Student: What is the target?

Tutor: It is protein-L-isoaspartate O-methyltransferase from Alphaproteobacteria, possibly just one domain of it. The site includes a strand running through I150 and V152, a helix carrying Y71 and A75, and the loops around L138 and F156.Student: The target sequence is: MRGTDYADRRQLMNRNQIAARGFRDEAFLSAFAEVPRETFVDHGMEEAAYEDTALPVPSGQTISQPFIVAYMMDAAEVGADDRLLEVGAVTGYATAVLFRIAGQVHAIEWYEALARQAAARIRELACDNCEIIAGDGLKGLPDEAPFDAILVAVRFDSVPDALKR

The starting design, a 74-residue minibinder, is: MKRLVILLESEATVARAIGDFRSSPVEYALAVIRYAQERGGITPEKVAEVLSNPDVYDEDGDLDVDKAEALLEQ

Here is the predicted structure of the unmutated complex.
Amino acid sequence: MRGTDYADRRQLMNRNQIAARGFRDEAFLSAFAEVPRETFVDHGMEEAAYEDTALPVPSGQTISQPFIVAYMMDAAEVGADDRLLEVGAVTGYATAVLFRIAGQVHAIEWYEALARQAAARIRELACDNCEIIAGDGLKGLPDEAPFDAILVAVRFDSVPDALKR
Amino acid sequence: MKRLVILLESEATVARAIGDFRSSPVEYALAVIRYAQERGGITPEKVAEVLSNPDVYDEDGDLDVDKAEALLEQ
């Protein structure tokens, strides 16, 4: 019954969470508006997708709070001509947002099940210059180098999973 | 111009380094983060400050983990 207003919630997210925190670049706001965050959360969590918070996902991971994604993109100075490496795709949400800005995005996800799901979501969005693979990102992706920016998101309150192996 | 951005998942805490990274710095940056986590008493802001400091990267852009860990102790 409730799901028909996600586009409205997405616009509210842009206004109240992204732009309100100073991330007002038109390319950023357009990218967030084009990515249906509700499809990147676990089944049953769709109603929480646009809350101003991170949400738990499988394998002990999280989908980042929406403005954190904007902050990372701003810090990396992501532009349309960039080749990007994202280490830790998780759900593929940030990957999809980055793709709407940059010319090419490669992402690596340690957990194979997460990587497969993220890749499927990216294919459903027709992200032509976007690739998500399963693997460790410790050495980067040398066969696809060079990259204009490498983006890594880690939780400070836990040991990075790539180092546990 | 090559940019490394490491988001330490807490609000607005990011390390950013610019350089010609001959090999990927990801493994060494994660090792520095793990050191800070295991030692305790080091804030994510301090970690970001150290990883953003150009002095922890050598002439080839490689991260010197020992130097970074020493700076975390200051």

How do they fit together?

Tutor: The binder's first strand pairs with the target's strand, its second lies against the target's helix, and its own helices meet the loops. All structures and binding outcomes here come from computation, not experiment.

Student: What does the binder mutation G40E do?

Tutor: This candidate is expected to be a weaker binder than the start. Loop position 40 has no steady target contact with either residue. Binder R3 trades its salt bridge from target D82 to E77, but the contacts offer no clear cause.

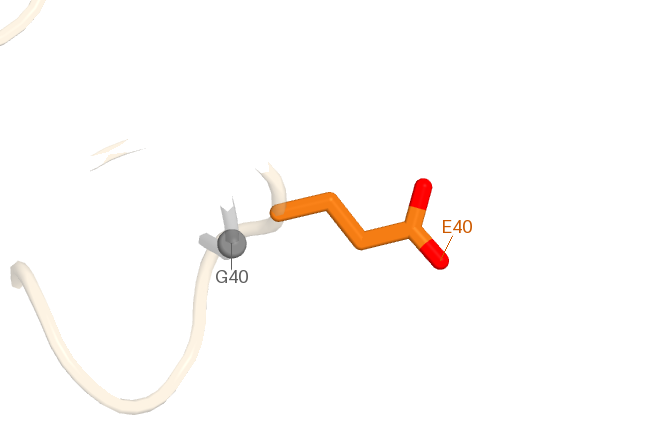
G40E, with no target residue near enough to draw; close-ups show old side chains in gray, new ones in orange and target residues in blue. Each close-up shows one of several predicted models, with close polar atoms joined by dashes; the text counts only contacts that most of the models share.

Student: What about E27G, in the first helix?

Tutor: A stronger binder is expected, making this the best design so far. Glycine gives up the packing on target L138 and the salt bridge with K139, but keeps the backbone hydrogen bond to L138. Perhaps that bond matters most and forms more comfortably without a side chain.

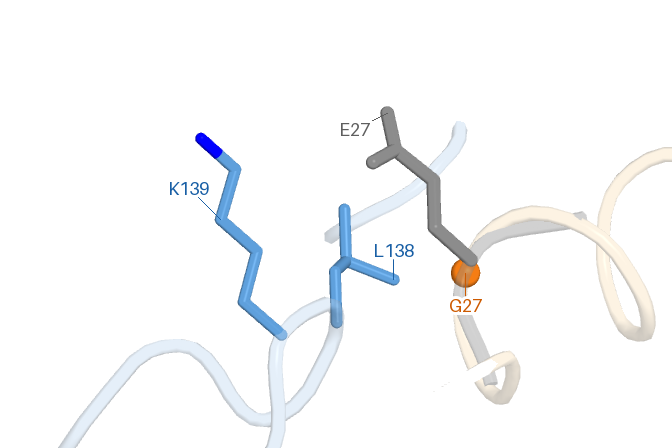
E27G beside target L138 and K139.

Student: And adding R16E with Q37V?

Tutor: That is expected to be a much weaker binder. In the second strand, R16 loses its salt bridge to target E77 and its hydrogen bond to the A75 backbone, and the glutamate turns to Y71. In the first helix, valine packs on target F156 and V159 but cannot make glutamine's hydrogen bonds to the loop backbone. Either loss could matter.

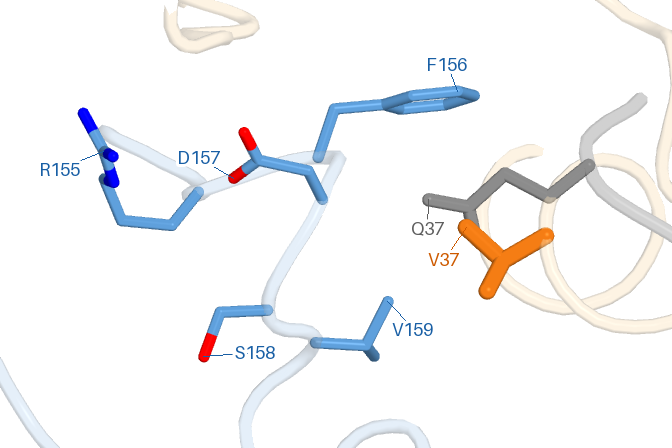
Q37V beside target F156, S158 and V159.

Student: How about L30Q with R34H, both in the first helix?

Tutor: Predicted binding is about the same, so neither is kept. Leucine packs on target V154, P160 and L163, whereas glutamine rests on L138, and histidine loses arginine's contact with V159. Those contacts may be dispensable, or offset by shifts elsewhere.

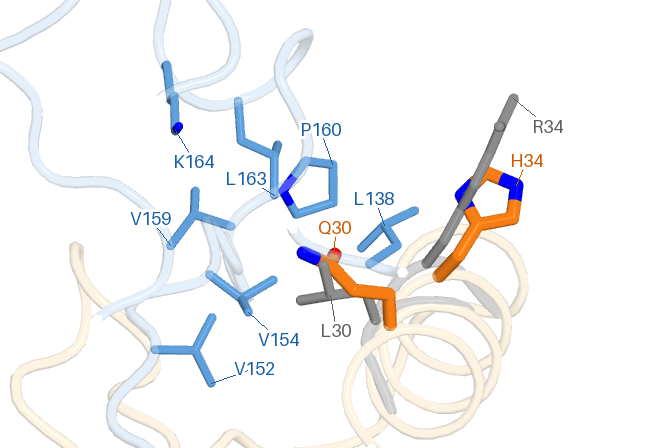
L30Q and R34H near target L138, V154, V159, P160 and L163.

Student: What happens with E9D and V47F?

Tutor: Expect a far weaker binder, with no reliable placement on the target. In the best design so far, loop residue E9 hydrogen-bonds to target S64, and V47 in the second helix packs on F156. Aspartate may fall short of S64, or phenylalanine may crowd F156.

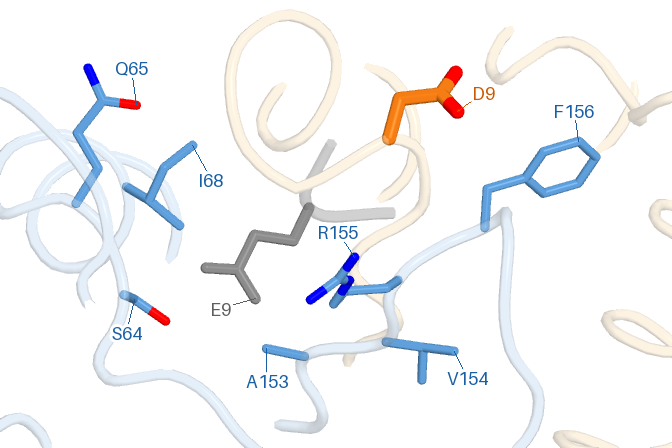
E9D near target S64, I68 and V154.

Student: And L8I, in the first strand?

Tutor: It is expected to be a weaker binder. Both side chains pack on target F156, but binder L30 loses contact with V154. Branching closer to the backbone may disturb the neighbouring packing.

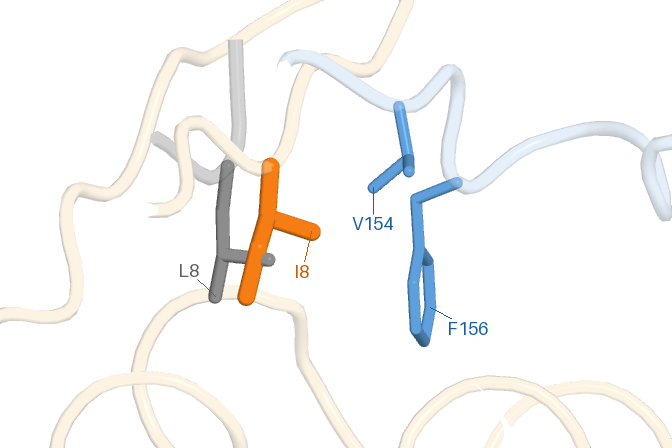
L8I beside target V154 and F156.

Student: What do V5R and R16M do together?

Tutor: They give what is expected to be a much weaker binder. Arginine keeps the first strand's pairing, but puts a charge where valine packs against target A75 and A76, probably a poor setting for it. Methionine packs on target Y71, M72 and A75, yet gives up the E77 salt bridge. The two effects cannot be separated.

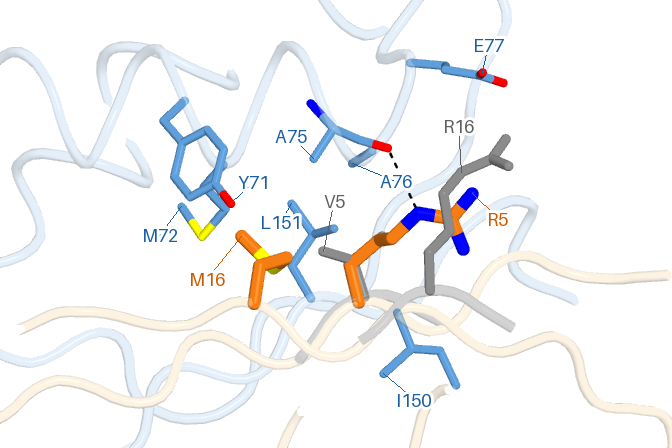
V5R and R16M near target Y71, A75, A76 and E77.

Student: What about E11A together with G40E?

Tutor: This pair is expected to make a stronger binder, and both are carried forward. Loop residue E11 only grazes target F156, and neither new residue makes steady contact, so the contacts do not explain the gain. Removing a negative charge near target D157 might help, but E11A is not tested alone, and the earlier G40E candidate lacks G27.

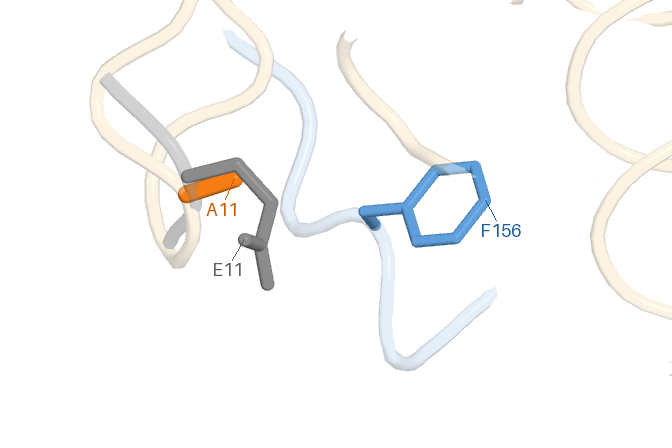
E11A near target F156.

Student: And L7N, in the first strand?

Tutor: A far weaker binder is expected. The backbone still pairs with target V152 and V154, but leucine's packing on I68 and A153 gives way to contact with M72. A polar amide probably suits this hydrophobic patch poorly, and strand pairing does not make up for it.

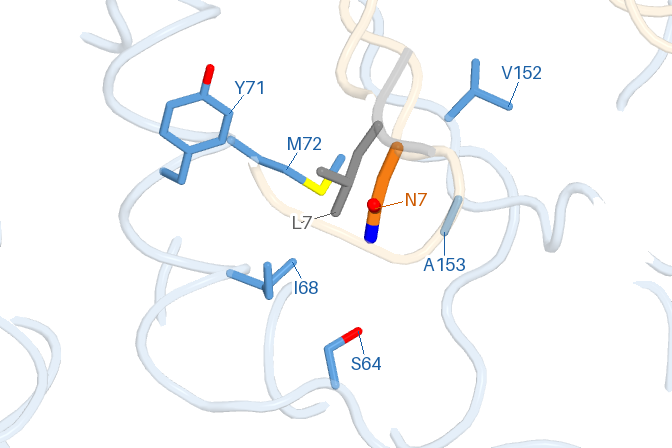
L7N among target I68, M72, V152 and A153.

Student: How does R3D with Q37N fare?

Tutor: It is expected to be a much weaker binder, and its position on the target is uncertain. R3, in the first strand, forms a salt bridge with target D82, which aspartate would likely repel. Asparagine may also be too short for Q37's hydrogen bonds to the backbone of target R155, F156 and S158.

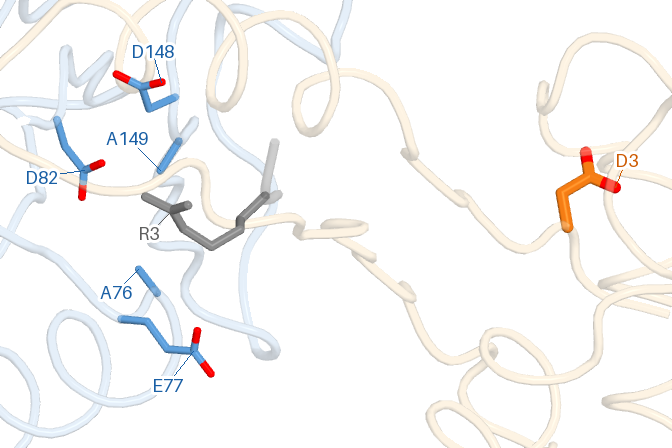
R3D near target A76, E77 and D82.

Student: What about V5A and P44V?

Tutor: The prediction is a far weaker binder with no dependable docked structure. Alanine would fill less of the space against target A75 and A76. P44, in the second helix, packs on target F156, and replacing it could alter both that contact and the helix's shape.

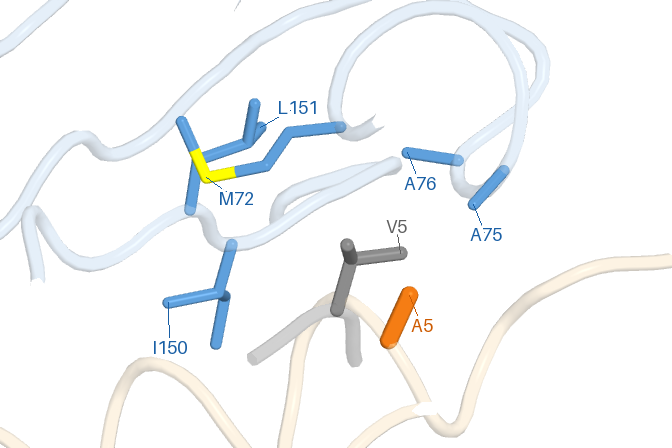
V5A near target A75, A76 and L151.

Student: And S10V?

Tutor: This candidate is expected to be a much weaker binder, without a convincing bound arrangement. Serine only brushes target R155, F156 and D157, so lost contacts explain little. The binder's loop may need a shape that a branched, nonpolar residue disfavors.

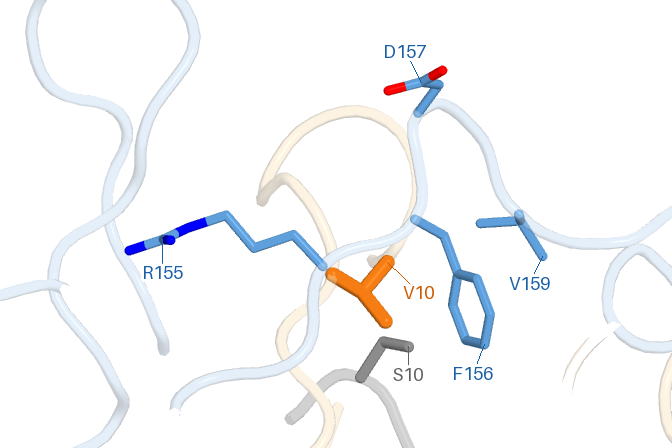
S10V near target R155, F156 and D157.

Student: What comes of A12L with Q37M?

Tutor: Again a far weaker binder is expected, and the complex is uncertain. A12, in the second strand, lies just within reach of target F67, I68 and Y71, where leucine may not fit. Methionine cannot reproduce Q37's hydrogen bonds to the target loop.

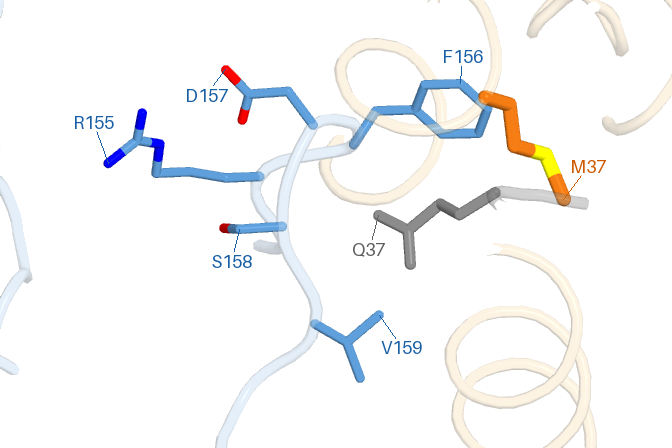
Q37M near target R155, F156 and S158.

Student: How about K2R and R34E?

Tutor: Together they are expected to make a weaker binder. In the first strand, R2 packs on target P146 and F147, which lysine scarcely reaches. However, E34 loses arginine's packing on target V159 and its hydrogen bond to the L163 backbone. That may outweigh the new packing, though histidine at 34 is tolerated alongside L30Q.

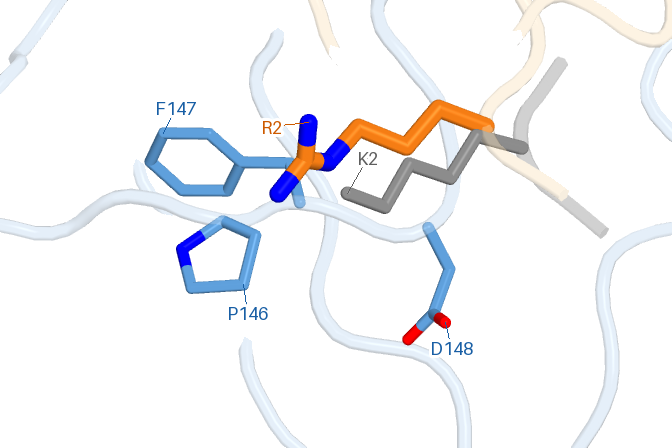
K2R beside target P146, F147 and D148.

Student: And A36L with Q37Y?

Tutor: A much weaker binder is expected, with no trustworthy fit to the target. Both original residues pack on target F156 from the first helix. Larger side chains may crowd that ring, and tyrosine is unlikely to preserve glutamine's hydrogen bonds.

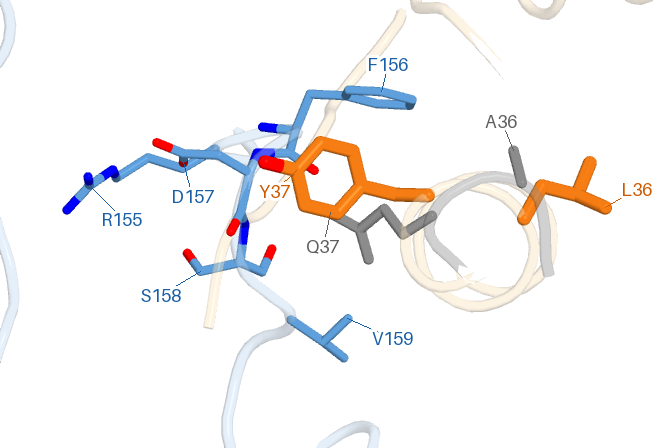
A36L and Q37Y near target R155, F156 and S158.

Student: What about K2R with S10D?

Tutor: This is expected to be a stronger binder and becomes the best design so far. R2 packs on target P146 and D148. D10 goes beyond serine's glancing contact, packing on target R155 and F156 and hydrogen-bonding to the F156 backbone. A short polar group seems to suit that loop, although either mutation could supply the gain.

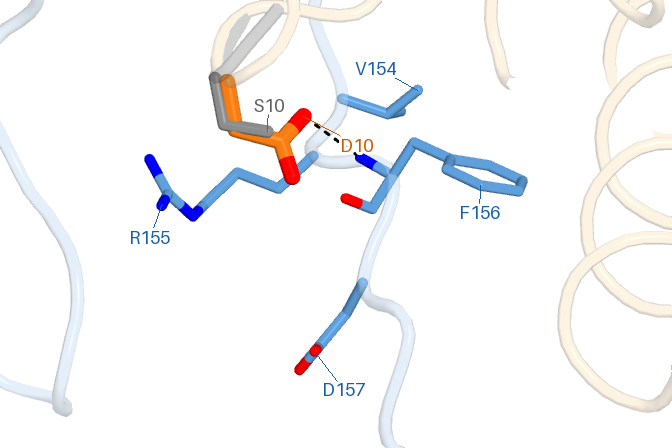
S10D beside target R155, F156 and D157.

Student: What follows from D10I and G27D?

Tutor: The expectation is a far weaker binder that cannot be placed with confidence. Isoleucine cannot make aspartate's side-chain hydrogen bond to target F156, and it is branched and nonpolar like the earlier valine. G27D also returns an acidic side chain beside target L138, where glycine is favored over glutamate.

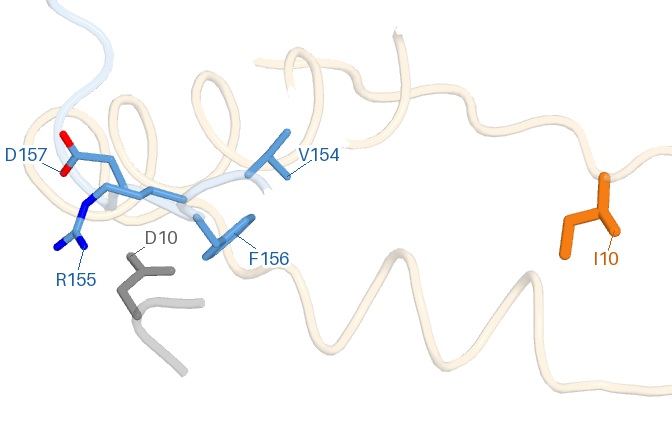
D10I near target R155, F156 and D157.

Student: And A12T with E38P?

Tutor: That is expected to be a much weaker binder, with no settled binding position. Threonine adds bulk near target F67, I68 and Y71. E38 makes no steady target contact, but proline could distort the first helix right beside A36 and Q37.

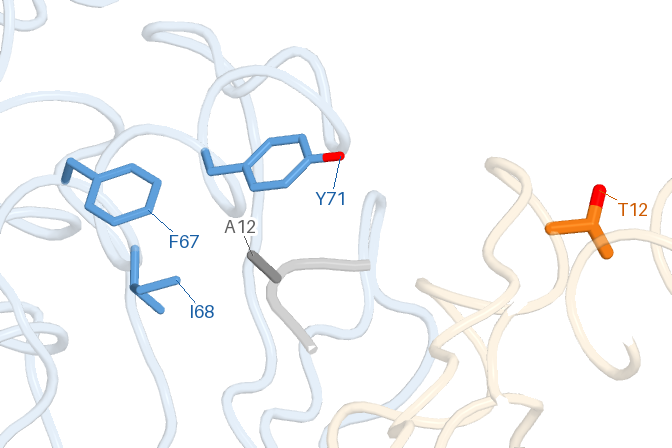
A12T near target F67, I68 and Y71.

Student: Which design is best overall?

Tutor: The one carrying K2R, S10D, E11A, E27G and G40E. It is expected to be a much stronger binder than the start, and its interface is predicted with confidence.

Its sequence is: MRRLVILLEDAATVARAIGDFRSSPVGYALAVIRYAQEREGITPEKVAEVLSNPDVYDEDGDLDVDKAEALLEQ

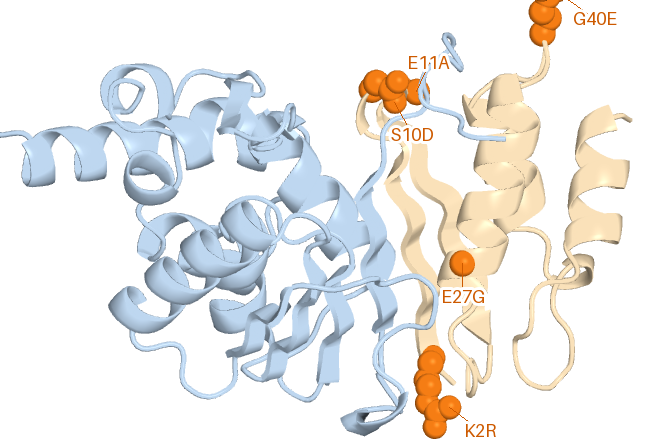
The final complex, with the target pale blue, the binder pale orange and side chains that differ from the start as orange spheres.

Student: So what does this target want from a binder?

Tutor: The predictions favor a strand paired with target I150, V152 and V154, with nonpolar binder residues V5 and L7 against the target's helix. They favor keeping binder R3 and R16 opposite target D82 and E77, and E9 reaching S64. Target F156 is best surrounded by binder L8, A36, Q37 and P44, with a short polar residue, aspartate in the best design, at 10. At binder position 27, glycine is preferred, keeping the backbone bond to target L138.

They disfavor asparagine at binder position 7, isoleucine at 8 and branched nonpolar residues at 10. Reversing the charge at 3 or 16, enlarging 12 or 36, and replacing V5 or Q37 also look risky, though that evidence comes only from paired mutations.